# An antibody Fv against ThiS

The target is the thiamine biosynthesis protein ThiS from Sphaerotilaceae.

Target sequence: MSEFTLNGQPQPLTPGLTVAALLAAHGRAPESVATALNGVFLPRAQREAACIQPGDAVTLIQPITGG

Starting Fv, numbered sequentially along each chain: VH: QVQLVQSGAEVKKPGSSVKVSCKASGGSIRNLQISWVRQAPGQGLEWMGWIDLKNGLINYAQKFQGRVIITADESSNTAYMELNSLKSEDTAVYYCAKFPESESKGGILLLGDYFDIWGQGTMVTVSS VL: DIVLTQTPLSLPVSLGDQASISCRSSQSLLDSNGNTSLHWYLQKPGQSPKLLIYKVSNRFSGVPDRFSGSGSGTDFTLKISRVEAEDLGVYFCSQINLEFPMTFGAGTKLELK

All structures and binding outcomes described here are predictions from a computer model, not measurements.

## CDR-H2 and CDR-L3

Step 1 changes I to L at VH position 58 and E to D at VL position 99. Predicted binding is about level with the incumbent, the best design so far, so the starting Fv stays. In CDR-H2, L58 keeps the backbone hydrogen bond to target G39 and adds one to F41. In CDR-L3, the shorter D99 still lies against target R44 and bonds to its backbone. These conservative changes largely preserve the interface.

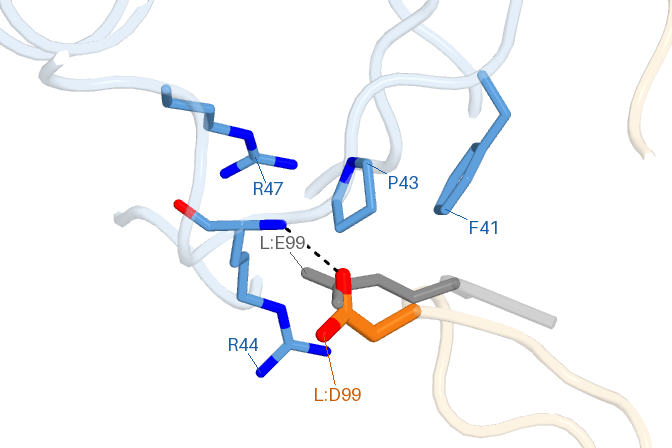
E to D at VL position 99 near target F41, P43, R44 and R47, with the old side chain gray, the new one orange and target residues blue. In every panel, a dashed line is a polar contact in that particular model; some don't hold up in repeat predictions, and the text doesn't count them.

Step 2 changes G to N at VH position 56 and I to P at VH position 58. The result is a poorer predicted binder and is dropped. N56 makes no steady contact, and P58 loses the backbone bond to target G39, plausibly because proline has no amide hydrogen to donate. VH Y60 takes over bonding to G39, but VH L109 leaves target T59 and I61.

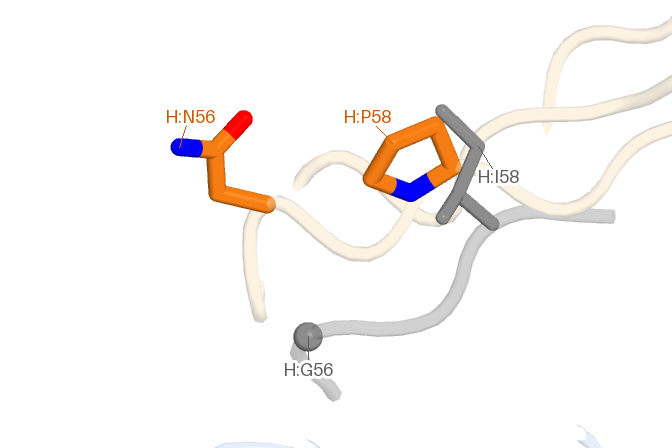
G to N at VH position 56 and I to P at VH position 58, with the old binder laid onto the new pose and no target residue near enough to draw.

## The CDR-H3 strand and the VL loops

Step 3 changes G to F at VH position 112 and L to A at VL position 98. This variant is a poorer predicted binder, and the incumbent stays. F112 gains contact with target I64, but A98 only grazes the surface where leucine covered target V33, A34, Q62 and P63. A methyl group is probably too small for this largely nonpolar patch.

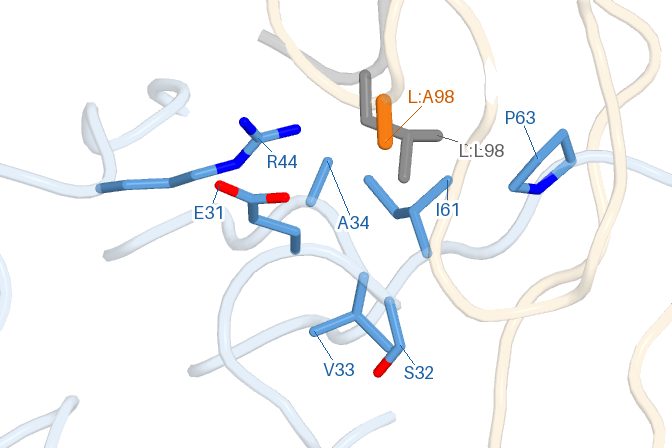
L to A at VL position 98, with target V33, A34, I61 and P63.

Step 4 changes L to F at VH position 111, D to R at VH position 113 and L to D at VL position 98. The design is a far poorer predicted binder and is discarded. No reliable complex emerges, so there are no new contacts to read. Burying a charge at 98 could be costly, as could crowding target I61 with a ring at 111.

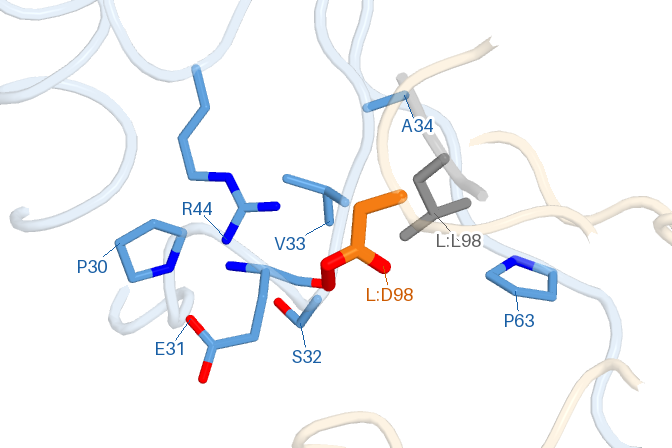
L to D at VL position 98, with target S32, V33, A34 and P63.

Step 5 changes L to F at VH position 109, S to G at VL position 32 and N to Y at VL position 33. This too is a far poorer predicted binder, with no dependable placement, and is rejected. In the incumbent, L109 rests on target T59 and I61 while its backbone pairs with L60 and Q62, and VL N33 bonds to the backbone of target S32. Either attachment may be disturbed.

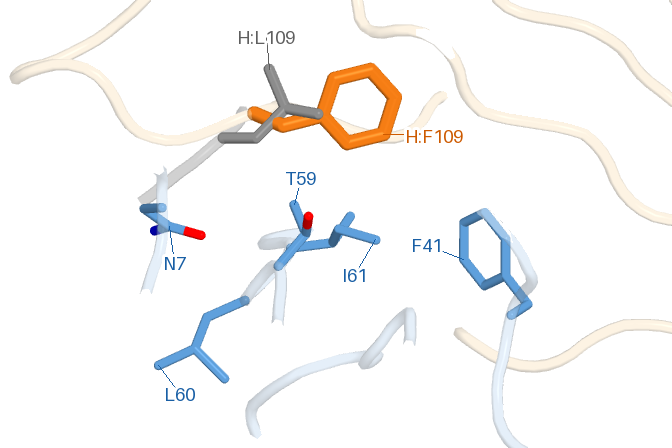
L to F at VH position 109, with target T59, L60 and I61.

Step 6 changes I to L at VH position 58, L to V at VL position 30 and E to D at VL position 99. A poorer predicted binder results, and the incumbent holds. L58 behaves as in step 1, while D99 now forms a salt bridge with target R44 in place of the backbone bond. Only V30 distinguishes this sequence from step 1. Neither L30 nor V30 steadily touches the target, so the effect may be indirect, through the shape of CDR-L1.

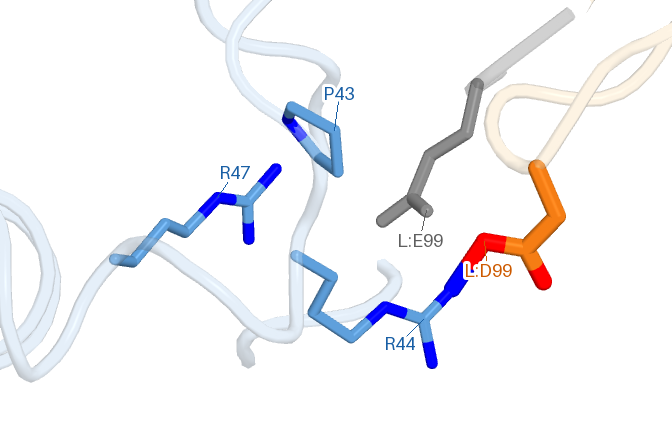
E to D at VL position 99, with target P43, R44 and R47.

Step 7 changes L to V at VH position 111 and L to I at VL position 98. The variant is a better predicted binder and becomes the incumbent. V111 retains the contact with target I61 and the backbone bonds to Q62 and I64. I98 still covers target V33, A34 and P63, exchanging Q62 for S32. VL S32 also gains a bond to the backbone of target S32, and VL E99 a salt bridge with R47. Both changes preserve hydrophobic character, which appears to suit these sites.

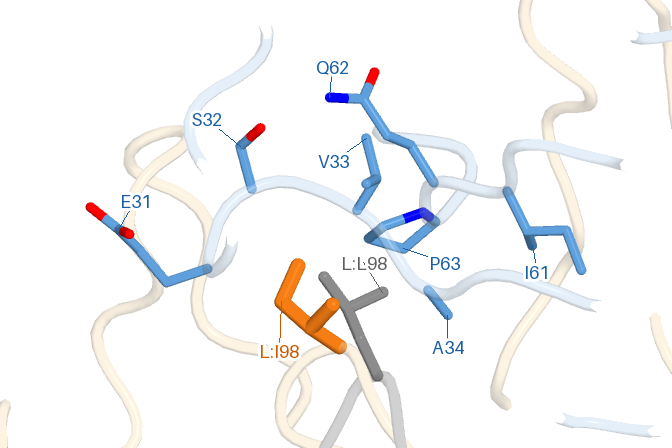
L to I at VL position 98, with target S32, V33, A34, Q62 and P63.

## CDR-H2 and the VL contacts

Step 8 changes L to T at VH position 57, N to Q at VL position 33 and E to D at VL position 99. It yields a far poorer predicted binder and is set aside. The binder shifts: T57 leaves target G39, Q33 loses the hydrogen bonds to target S32 and Q62, and D99 keeps only the salt bridge with R44. VH I58 also loses its bond to G39. Since D99 was tolerated in step 1, it may not be the main cause.

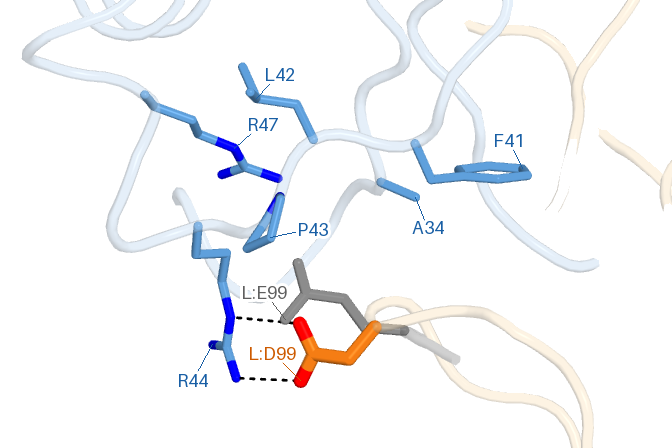
E to D at VL position 99, with target A34, R44 and R47.

Step 9 changes I to L at VH position 58, V to L at VH position 111 and I to F at VL position 98. This design is a better predicted binder and takes over as incumbent. L58 and the restored L111 keep their predecessors' contacts. F98 leaves target S32, V33 and A34 to lie against F41 and P63, whose rings are good partners for an aromatic side chain. VH N59 gains bonds to the backbone of target G39 and F41. Together these gains seem to outweigh the lost CDR-L1 bonds to target S32.

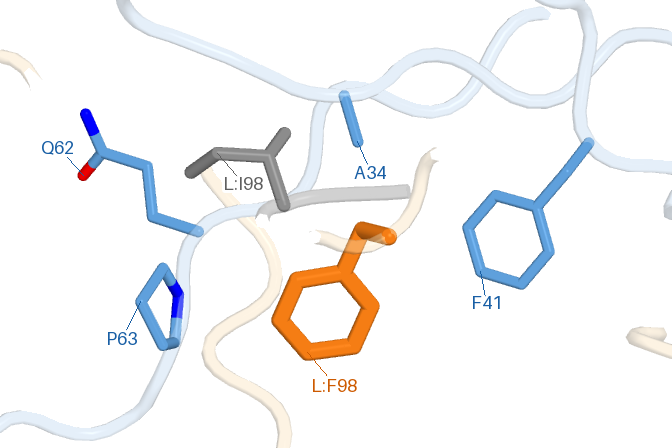
I to F at VL position 98, with the old binder laid onto the new pose and target A34, F41, Q62 and P63 shown.

## CDR-L1 and CDR-H3

Step 10 changes D to T at VH position 113 and S to P at VL position 32. The pair gives a better predicted binder and is carried forward. T113 settles against target P63, which aspartate only brushed, and an uncharged side chain with a methyl group probably suits that ring better. P32 stays against target E31 but gives up serine's hydrogen bond. VL K55 moves its bond from the backbone of target I64 to that of T65.

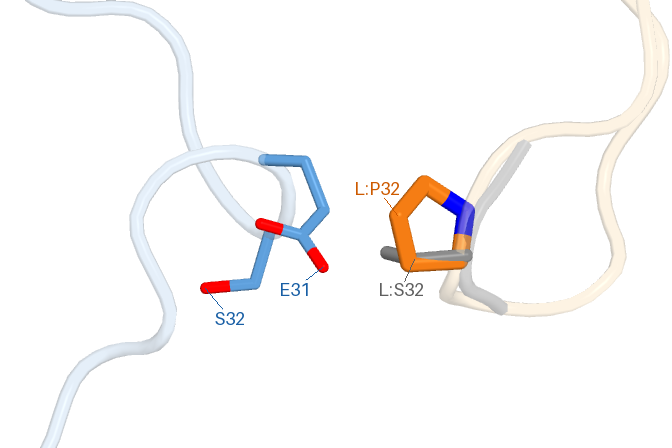
S to P at VL position 32, with target E31 and S32.

Step 11 changes G to Q at VH position 56, I to L at VH position 108 and P to F at VL position 32. Again the outcome is a better predicted binder, and all three changes are kept. F32 spreads over target A29, E31 and S32. L108 holds target R28, L60 and Q62 while releasing I61, and the VH G106 backbone gains a bond to R28. Q56, like glycine, hardly reaches the target. Broader coverage of the target's R28 to S32 loop is a likely explanation, though no change is tested alone.

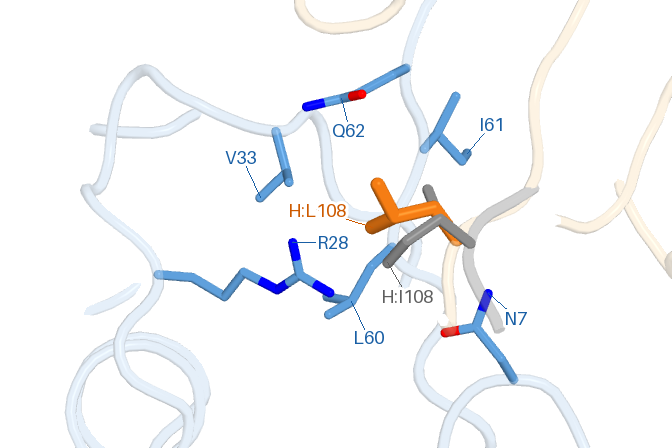
I to L at VH position 108, with target R28, L60, I61 and Q62.

Step 12 changes L to E at VH position 111 and S to H at VL position 37. The variant is a far poorer predicted binder and is not kept. H37 reaches target P63, but the binder moves. E111 loses target I61 and the backbone bonds to Q62 and I64, merely resting against I64, and VH G106 and L108 let go of R28. A carboxylate is probably ill suited to the hydrophobic site beside I61.

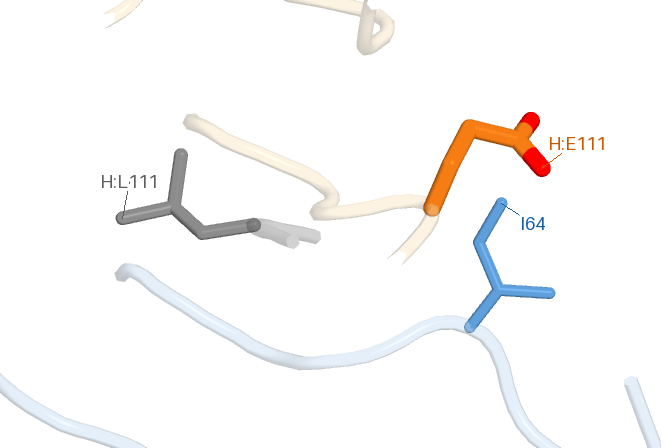
L to E at VH position 111, with the old binder laid onto the new pose and target I64 shown.

## CDR-H3 and the target's L60 to Q62 strand

Step 13 changes G to F at VH position 106, L to R at VH position 109 and L to T at VH position 111. What results is a far poorer predicted binder, and the incumbent remains. The complex cannot be placed with confidence. Both leucines that lay on target I61 become charged or polar, and the loop loses a flexible glycine, any of which could unsettle the backbone pairing.

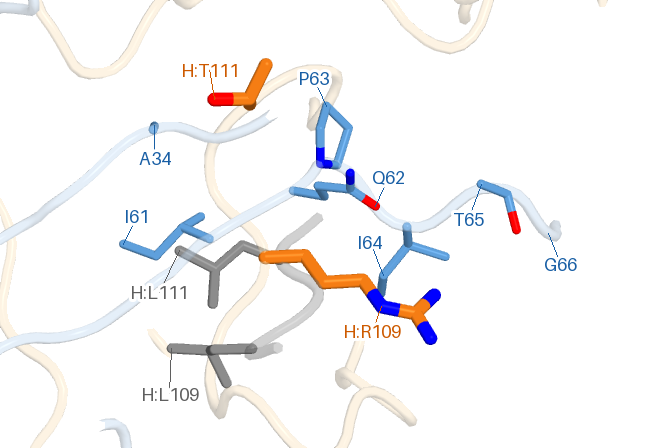
L to R at VH position 109 and L to T at VH position 111, laid onto the earlier design's pose with target I61, Q62, P63 and I64.

Step 14 changes L to I at VH position 109, F to V at VL position 32 and N to D at VL position 33. The design is a far poorer predicted binder and is dropped. I109 keeps the backbone pairing and target T59 but loses I61. V32 no longer reaches target A29, and D33, like asparagine, only skims Q62. The lost packing may matter, although these modest differences do not fully explain so large a fall.

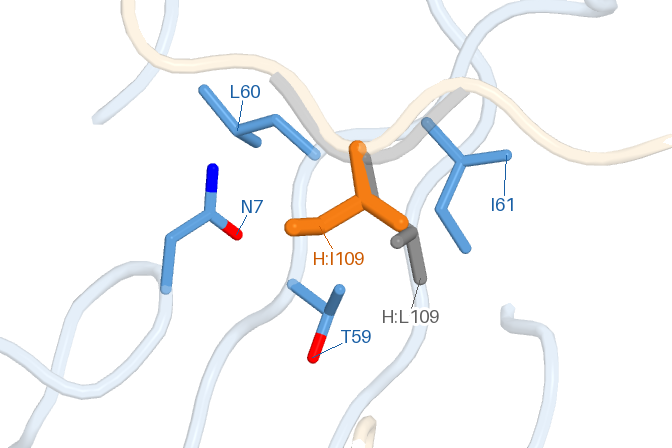
L to I at VH position 109, with target N7, T59, L60 and I61.

Step 15 changes G to S at VH position 107, L to G at VH position 109 and S to N at VL position 37. This combination is a far poorer predicted binder and is rejected. No trustworthy arrangement is found. Positions 107 and 37 had only marginal contacts, so suspicion falls on G109, which removes the side chain covering target T59 and I61.

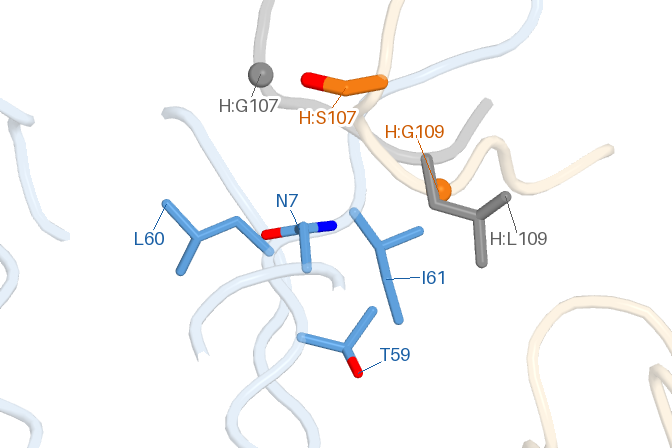
G to S at VH position 107 and L to G at VH position 109, with target N7, T59, L60 and I61.

Step 16 changes N to K at VH position 59, L to K at VH position 108 and F to I at VL position 32. A far poorer predicted binder emerges, leaving the incumbent in place. K59 still touches target F41 but loses V40 and the bonds to the G39 and F41 backbone. K108 gains a hydrogen bond to target Q62, yet brings a positive charge close to R28, where repulsion is likely. I32 falls short of target A29.

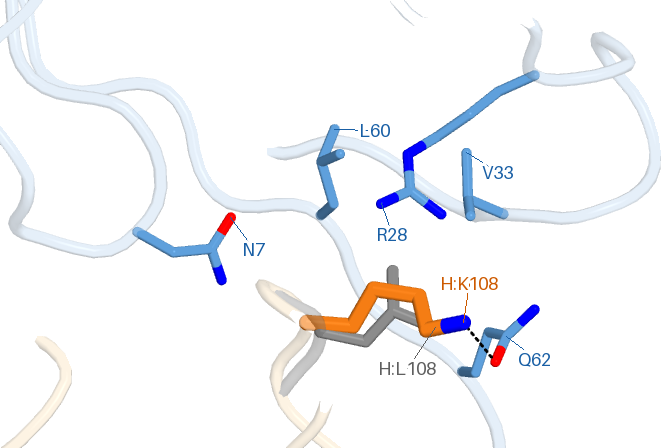
L to K at VH position 108, with target R28, L60 and Q62.

Step 17 changes L to Y at VH position 109, F to K at VL position 32 and N to T at VL position 35. This is a far poorer predicted binder and is discarded. Y109 preserves leucine's contacts, T35 remains peripheral, and K32 trades target A29 for a salt bridge with E31. Meanwhile VH N59 loses target V40 and its bonds to G39 and F41. The larger ring at 109 may displace CDR-H2, though the cause is not isolated.

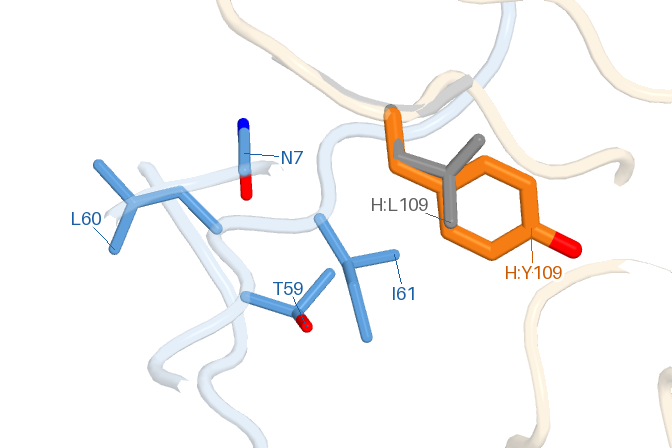
L to Y at VH position 109, with target N7, T59, L60 and I61.

## The whole interface

The best design comes from step 11. It is a far better predicted binder than the starting Fv, with a confidently modelled interface. Its new residues are Q56, L58, L108 and T113 in VH, and F32 and F98 in VL.

Final sequence: VH: QVQLVQSGAEVKKPGSSVKVSCKASGGSIRNLQISWVRQAPGQGLEWMGWIDLKNQLLNYAQKFQGRVIITADESSNTAYMELNSLKSEDTAVYYCAKFPESESKGGLLLLGTYFDIWGQGTMVTVSS VL: DIVLTQTPLSLPVSLGDQASISCRSSQSLLDFNGNTSLHWYLQKPGQSPKLLIYKVSNRFSGVPDRFSGSGSGTDFTLKISRVEAEDLGVYFCSQINFEFPMTFGAGTKLELK

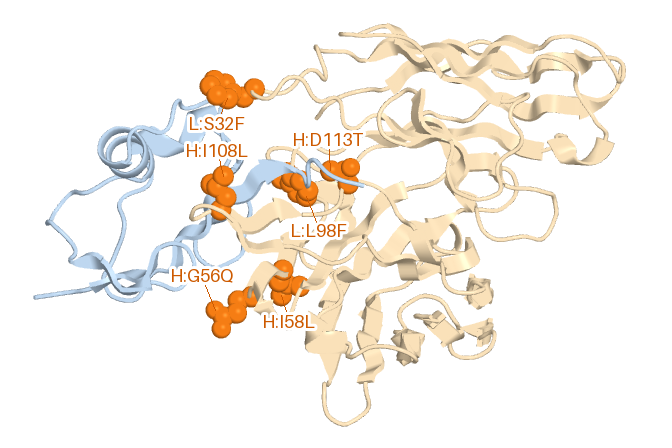
The final complex, with the target pale blue, the binder pale orange and side chains that differ from the start as orange spheres.

The predictions favor a CDR-H3 whose backbone pairs with target L60, Q62 and I64 and whose aliphatic side chains cover that stretch. Leucine is preferred at VH 109: every variant replacing it fares far worse, although each carries other changes. VH 108 accepts leucine or isoleucine, VH 111 leucine or valine, and VH 113 suits threonine against target P63.

Around this core, the predictions favor a large hydrophobic residue at VL 98, with phenylalanine meeting target F41, I61 and P63, and another phenylalanine at VL 32 reaching target A29. In CDR-H2, VH W50 covers target F41, the L58 backbone bonds to G39, and N59 bonds to both. An acidic VL 99 complements target R44.

The predictions argue against charge at VH 109, VH 111 or VL 98, a positive residue beside target R28, proline at VH 58, and shrinking the side chains that cover the target's nonpolar surface.